# Fitting a nanobody around a methionine on HECTD4

A methionine on a helix of human HECTD4, a probable E3 ubiquitin-protein ligase, offers a binder a flexible, greasy side chain to close around. This post compares variants of a nanobody that sits over it. Every structure and binding outcome here comes from computation, and none is measured.

The target sequence: SGGDPTYAFNIRFTGEEVHGTSGSFRHFLWQVCKELQSSSLSLLLLCPSSAVNKNKGKYILTPSPITYGEEQLLHFLGQLLGIAIRADVPLPLDLLPSFWKTLVGEPLDPEQDLQEADILTYNYVKKFESINDETELEALCAEIASQHLATESPDSPNKPCCRFTYLTMTGEEVELCSRGRHILVAWENKDIYAAAIRSLRLRELQNVECVTAVRAGLGSIIPLQLLTMLSPLEMELRTCGLPYINLEFLKAHTMYQVGLMETDQHIEFFWGALEMFTQEELCKFIKFACNQERIPFTCPCKDGGPDTAHVPPYPMKIAPPDGTAGSPDSRYIRVETCMFMIKLPQYSSLEIMLEKLRCAIHYREDPLSG

The starting nanobody: ELQLVESGGGLVQAGGSLTVSCAASGFTFKSNWMGWSRQAPGKERELVAAISTRGREYYADTVKGRFTISRDNAKNTLYLQMNSLKPEDTAMYYCAKGTADWFTGPDYWGQGTQVTVSG

Backbone model:
Amino acid sequence: SGGDPTYAFNIRFTGEEVHGTSGSFRHFLWQVCKELQSSSLSLLLLCPSSAVNKNKGKYILTPSPITYGEEQLLHFLGQLLGIAIRADVPLPLDLLPSFWKTLVGEPLDPEQDLQEADILTYNYVKKFESINDETELEALCAEIASQHLATESPDSPNKPCCRFTYLTMTGEEVELCSRGRHILVAWENKDIYAAAIRSLRLRELQNVECVTAVRAGLGSIIPLQLLTMLSPLEMELRTCGLPYINLEFLKAHTMYQVGLMETDQHIEFFWGALEMFTQEELCKFIKFACNQERIPFTCPCKDGGPDTAHVPPYPMKIAPPDGTAGSPDSRYIRVETCMFMIKLPQYSSLEIMLEKLRCAIHYREDPLSG
Amino acid sequence: ELQLVESGGGLVQAGGSLTVSCAASGFTFKSNWMGWSRQAPGKERELVAAISTRGREYYADTVKGRFTISRDNAKNTLYLQMNSLKPEDTAMYYCAKGTADWFTGPDYWGQGTQVTVSG
């Protein structure tokens, strides 16, 4: 429909150069990615094993039947991945390795990918697989049954048992086989039960319907037939960049303008201050400086070899401030985010540089005052 | 000057095997992905196999499991081992040169070598 962001971006795909990509465009992509990973949309699900991830966790494509509107949004996600590749603009998406495997056509590992996505189900399945006698099975089934309410009928002295059902990742109870609600887990079929649960989760992770929609969107931008030549990691790097800020890499690729030198005292203070930043603070700094959370990065794994791929598409630039009025120590750091340019006053000490940098990344209440 | 010279084509019986090769010159071979395309009379050109600079392989569904692509960066040579050949594999086989940017597809082809599979 009119006003669709997908439509607007399709018009601009082929003409955009890395050196001119606006800060507004990068900020827009950041907002879109944040919204896609929000609880208000149902397209991405925080994986059940997210407790092993720190603050952000990792997402998968929600494994449920999709509406036509959701299919269109997944198609749009595919287009975003293609745009990221062609424009060298990293998307701040935190997706599980299983997503990248399915995208490039690499088979899922039934042990590793299940464990990474859903450790609770993995451990549950391993308990059944490790049982060596029927007494252990009965004890396990009794423990599991005690976590459900007893039947409301007092005339059913039920054995402690599990049936061939399981919850999907979205919480829906499904039968693991035909008439699974009527089939009890017993010694003779415990391994079939465990295998059925594994199969359910692996089908959910494979998520053929959703991945097909994403691949269709991606295919409108790049040739899909060549995706198998990329590893899942290479695909992630080309679309989302590195999830951490490598300060040595950033420093090596920073350009200095208008007679500034890397060895100038205030430049040394600048880098010294950034060395004191946590990764969270470094991400906020990159966001302040260019409206995205990740360094723009030409992947060194481009098929041009190691000599051709080590320059960022639009490097960070440090320049003098616009005016000369007053003491440098009284000024604030200014940026031109579309250029990744930092207008850095000649602060007189590391302590002042650190204070001013922290002010810039933490206090955004009024951009005109900063 | 860029050159891709294919060799090794010929007539082979159905079920047989054949290896075609491609000698490359005029560019940095190890820095480019390489592939094989084929074209039968009356059909569109089809990329049947490709190999990245790191050795990851692509195969079209019609040849997967039967064909094997490989490269020798020391000899600047690309190979395609074709096993269990079918009459449908009859085509002109072209060596294809990729670019550093894999997503743009091949940008140059050789003159080709004919492979004919008789029933």

Residues are numbered sequentially along each chain, without an antibody numbering scheme. At the start, the binder's Trp33, Ala50, Arg56 and Tyr58 surround the target's Met229, while Trp102 and Phe103 of its CDR3 loop rest on a largely hydrophobic patch nearby. Each step makes a substitution in the parent, meaning the best design so far.

## 1. Thr53Ala

The binder's Thr53, in CDR2, lies against the target's Asp303 and hydrogen-bonds to it. Trimming it to alanine leaves predicted binding about the same, and the parent stays.

Ala53 has no lasting contact, and the binder's Arg56 loses its hydrogen bonds to the target backbone. New ones, from the binder's Ser31 and Arg54 to the backbone of Gly304 and Asp307, may compensate.

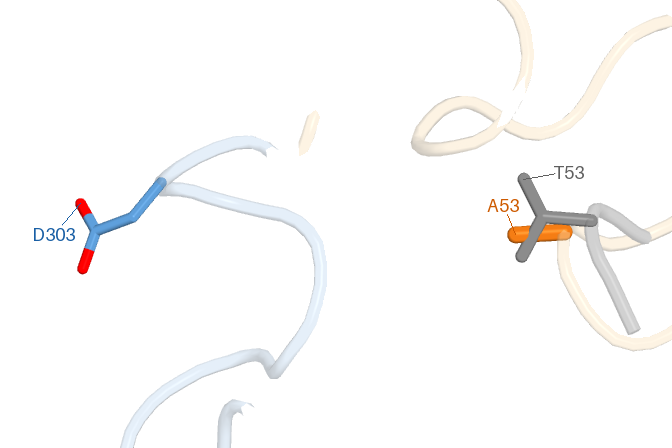
Thr53Ala beside Asp303, with the old side chain in gray, the new one in orange and the target in blue. These views use one predicted model apiece and draw its polar contacts as dashes; the description keeps to bonds found in a majority of the models.

## 2. Trp102Ile

In CDR3, the binder's Trp102 rests on the target's Ile222, Leu226, Leu227 and Leu230. Isoleucine here is predicted to strengthen binding greatly, and this variant becomes the parent.

Ile102 touches Leu226, Met229 and Leu230. The nanobody shifts, and its Phe103 gives up the target's Arg86 for Leu226, Leu230 and Arg238. A smaller but still hydrophobic side chain probably lets its neighbor share the patch.

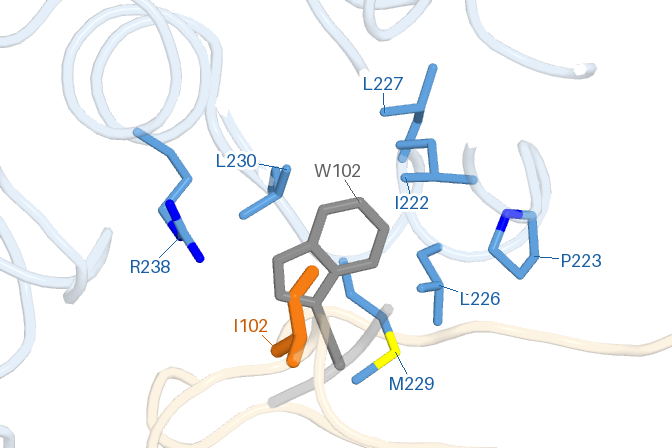
Trp102Ile among the target's Ile222, Leu226, Leu227, Met229 and Leu230.

## 3. Ala50Tyr

The methyl group of the binder's Ala50, in CDR2, meets the target's Met229. A tyrosine in its place is computed to be highly unfavorable, so alanine stays.

No reliable bound arrangement emerges, leaving no new contacts to inspect. The ring may simply be too large for the space beside the methionine.

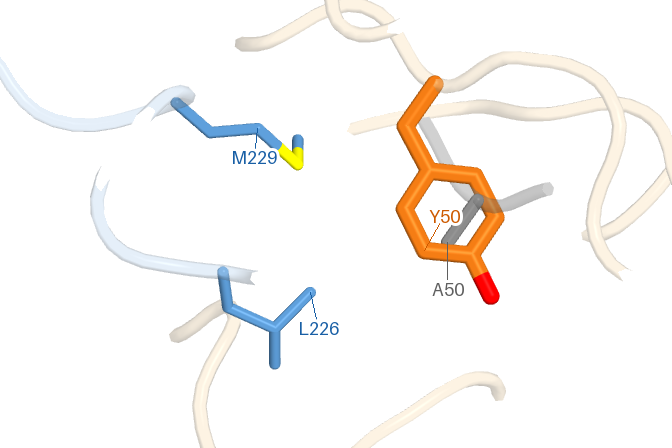
Ala50Tyr with the target's Leu226 and Met229.

## 4. Glu57Val

The binder's Glu57, also in CDR2, hydrogen-bonds through its backbone to the target's Thr228. With valine, the nanobody is about as likely to bind, by the model, and the parent is retained.

The backbone bond survives. As the binder moves, it picks up contacts with the target's Thr6, Tyr7 and Thr308, but its Arg54 loses a salt bridge to Glu234. These changes may roughly cancel.

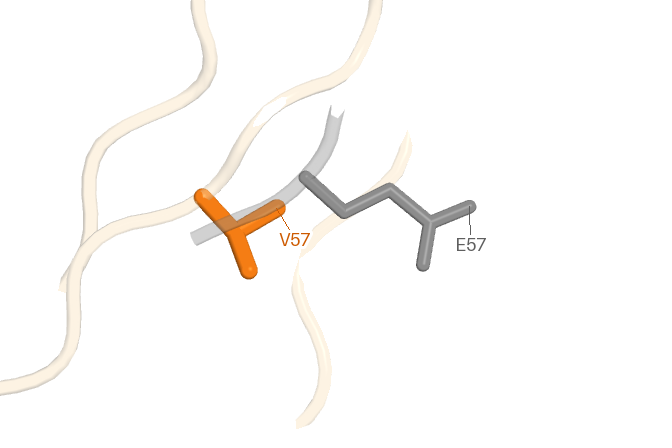
Glu57Val, with no target residue near enough to draw.

## 5. Glu57Gln

Glutamine keeps the shape of Glu57, the backbone partner of the target's Thr228, while removing its charge. The substitution is computed to be roughly neutral and is not kept.

Again the backbone bond holds and the salt bridge to Glu234 goes. The binder gains hydrogen bonds to the target's Asp303 and Gly305, while its Phe103 leaves Leu226. Removing the charge seems to offer little in itself.

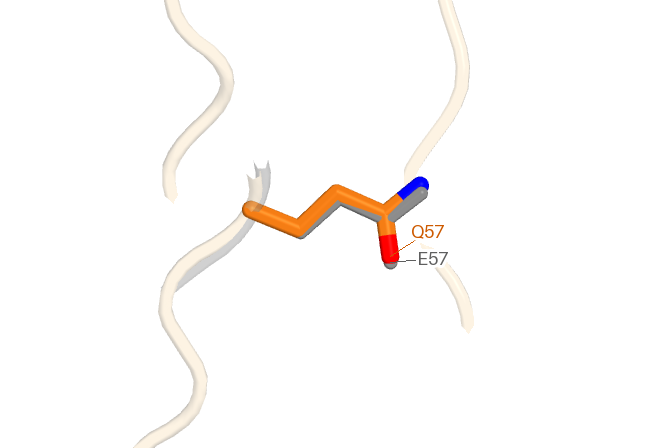
Glu57Gln, with the old binder overlaid on the new pose and no target residue within drawing range.

## 6. Glu57Thr

This step swaps the same glutamate, bonded to the target's Thr228, for a short, branched, polar residue. The modelled interface improves slightly, and Thr57 is carried forward.

The binder shifts but keeps that backbone bond and adds no contact. The contacts do not explain why threonine edges ahead when valine and glutamine do not.

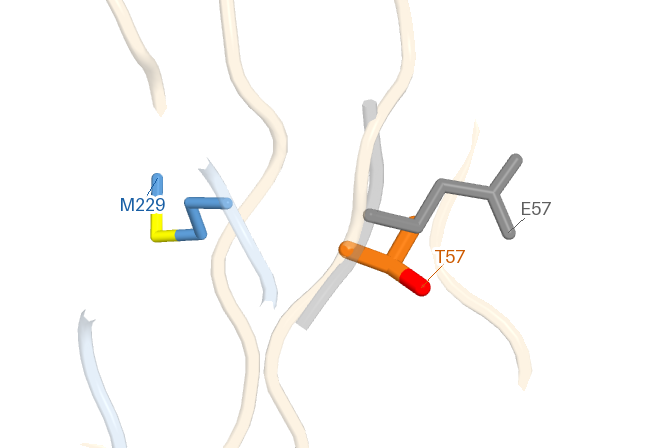
Glu57Thr near the target's Met229.

## 7. Ala100Asp

The binder's Ala100, in CDR3, has no consistent contact with the target. Aspartate is expected neither to help nor to hurt appreciably, so the parent stands.

Asp100 forms a salt bridge with the target's Lys302 but also approaches the negatively charged Asp307, and the binder's Phe103 slips off Leu226. Repulsion and lost packing plausibly offset the attraction.

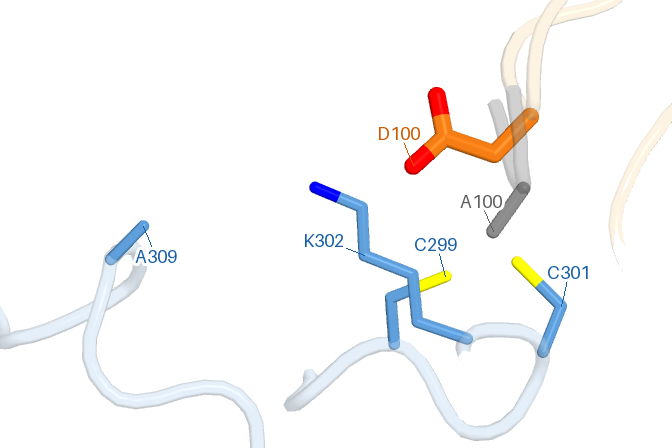
Ala100Asp with the target's Cys299, Cys301, Lys302 and Ala309.

## 8. Ala100Phe

Phenylalanine puts a large aromatic ring where Ala100 makes no steady contact. Predicted binding hardly changes, and the substitution is set aside.

The ring lies on the target's Thr298 and Cys299, and the repositioned binder also reaches Ser1 and Tyr7. Those ring partners belong to a loop, which may be too mobile to reward extra packing.

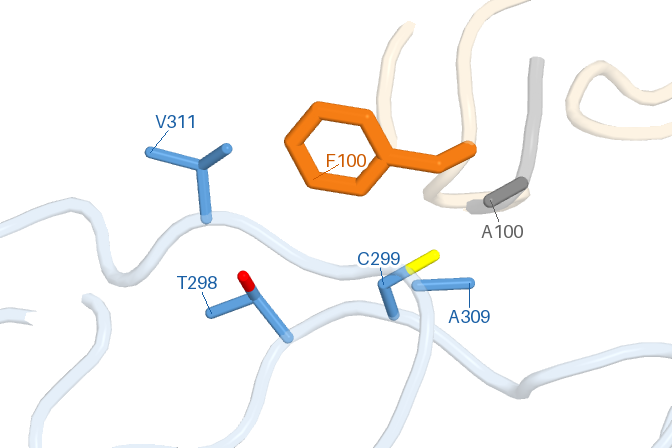
Ala100Phe with the target's Thr298, Cys299, Ala309 and Val311.

## 9. Ser52Tyr

In the parent, the small Ser52 of CDR2 sits against the target's Met229. Tyrosine is predicted to weaken binding, though with some doubt, and serine stays.

Tyr52 still touches Met229, but the binder moves. Its Arg54 gains a salt bridge to the target's Asp307, while Arg56 and Asp101 lose theirs to Glu106 and Arg238, respectively, and Phe103 leaves Leu226. Accommodating the ring probably costs more than it returns.

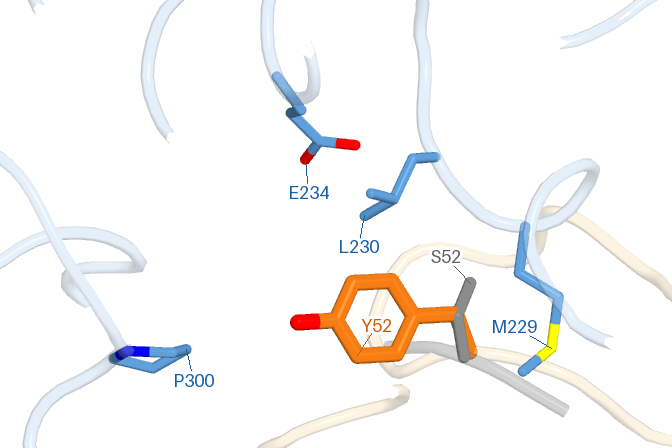
Ser52Tyr with the target's Met229, Leu230, Glu234 and Pro300.

## 10. Ala100Tyr

The binder's Ala100, still without a regular partner, now becomes tyrosine. This is computed to be slightly favorable, and Tyr100 joins the parent.

In the shifted complex, the side chain only grazes the target's Thr298, Cys299, Cys301 and Val311. Its hydroxyl might suit a partly exposed spot better than phenylalanine's bare ring, but such faint contacts give no firm explanation.

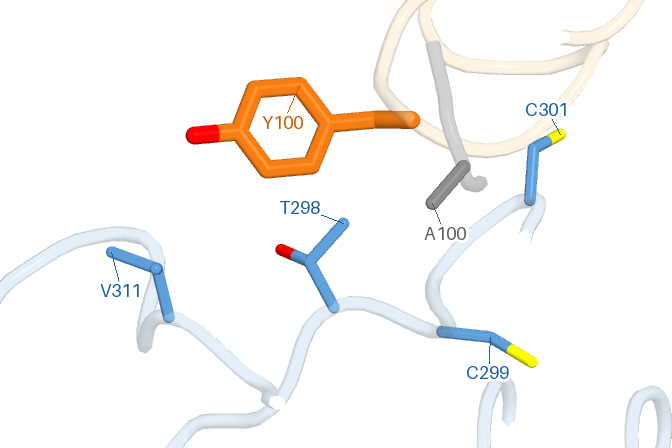
Ala100Tyr with the target's Thr298, Cys299, Cys301 and Val311, the old binder overlaid on the new pose.

## 11. Asp101Gln

In CDR3, the binder's Asp101 lies against the target's Arg238 and forms a salt bridge with it. With glutamine, the modelled interface deteriorates, so aspartate is kept.

Gln101 merely brushes Ile85 and Arg238. The binder's framework gains contacts with the target's Pro5, Thr6 and Ala8, but these apparently cannot replace the charge pair.

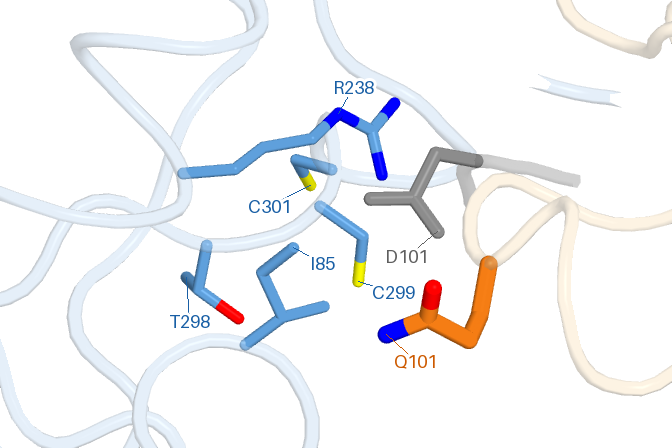
Asp101Gln with the target's Ile85, Arg238, Thr298, Cys299 and Cys301.

## 12. Ala50Ser

Serine adds just a hydroxyl to the binder's Ala50, where it meets the target's Met229. The variant is far less likely to bind, by the model, and is dropped.

Ser50 still touches Met229, and the shifted binder even gains hydrogen bonds to the target's Gln225 and Leu230. A likely cost is taking a polar group out of water and placing it against a nonpolar side chain. Together with Ala50Tyr, this suggests that the position needs to be both small and nonpolar.

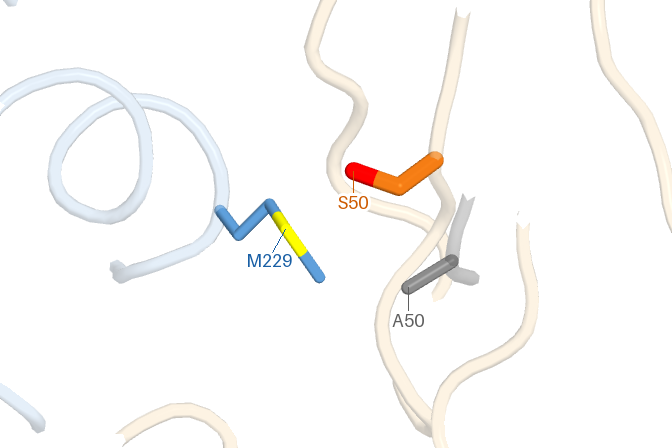
Ala50Ser beside the target's Met229.

## 13. Ile102Glu

The binder's Ile102 now nestles against the target's Leu226 and Met229. Glutamate is expected to hurt badly, and isoleucine remains.

Glu102 touches Met229 and Leu230 and forms a salt bridge with Arg238, but no longer lies on Leu226. Burying a charge in this greasy patch probably outweighs the new bridge.

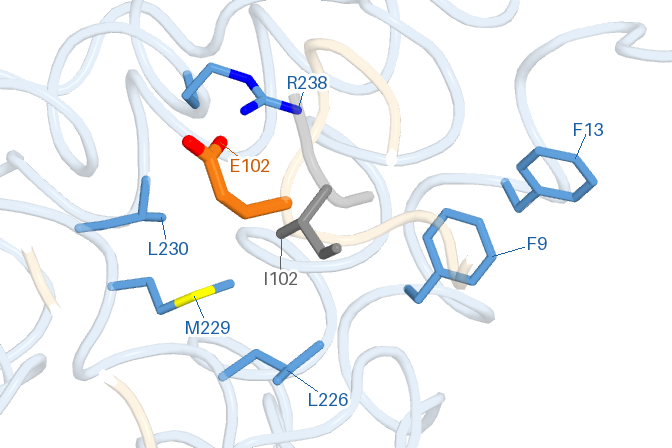
Ile102Glu among the target's Phe9, Phe13, Leu226, Met229, Leu230 and Arg238.

## 14. Tyr100Leu

The binder's Tyr100 skims the target's Thr298, Cys299, Cys301 and Val311. Leucine is predicted to weaken binding, so the parent keeps tyrosine.

Leu100 settles on Pro300 and Thr308 instead, and the binder's Ser31 reaches Gly304. The contacts do not account for the decline, although, as with phenylalanine, closer packing on this loop brings no computed benefit.

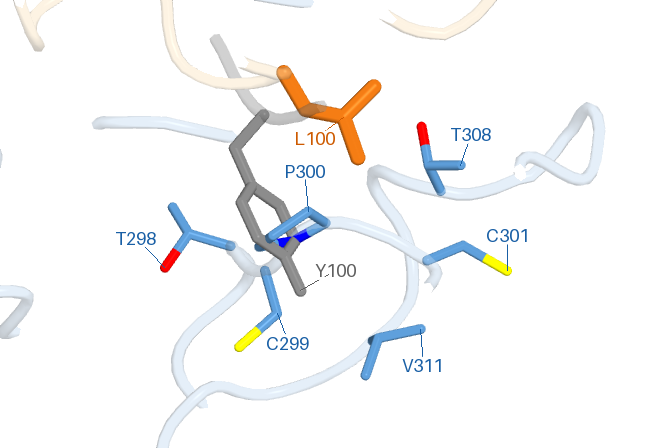
Tyr100Leu with the target's Thr298, Cys299, Pro300, Cys301, Thr308 and Val311.

## What HECTD4 wants from a binder

The best design combines Trp102Ile, Glu57Thr and Ala100Tyr. By the model, it is far more likely to bind than the start, and its interface is predicted with moderate confidence.

Its sequence: ELQLVESGGGLVQAGGSLTVSCAASGFTFKSNWMGWSRQAPGKERELVAAISTRGRTYYADTVKGRFTISRDNAKNTLYLQMNSLKPEDTAMYYCAKGTYDIFTGPDYWGQGTQVTVSG

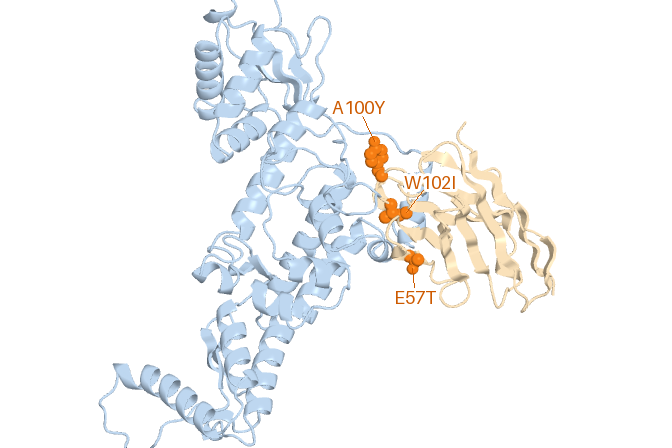
The final complex, with the target in pale blue, the binder in pale orange and the side chains that differ from the start as orange spheres.

The predictions favor a snug hydrophobic fit around the target's Leu226, Met229 and Leu230. The binder's aromatic Trp33 and Tyr58 flank the methionine, along with a small, nonpolar residue at position 50. In CDR3, a medium-sized hydrophobic side chain at 102, next to Phe103, gives the largest predicted gain.

Around that core, the favored design pairs opposite charges: the binder's Asp101 with the target's Arg238, and its Arg56 with Glu106, though only the former is tested directly. Position 57 bonds through its backbone and tolerates several side chains, with a slight preference for threonine. Position 100 leans slightly toward tyrosine and away from leucine.

The predictions argue against bulk or polarity at 50, tryptophan or a negative charge at 102, losing the charge at 101, and probably a large ring at 52. Extra contacts at the rim seem to count for little when the fit around the methionine is disturbed.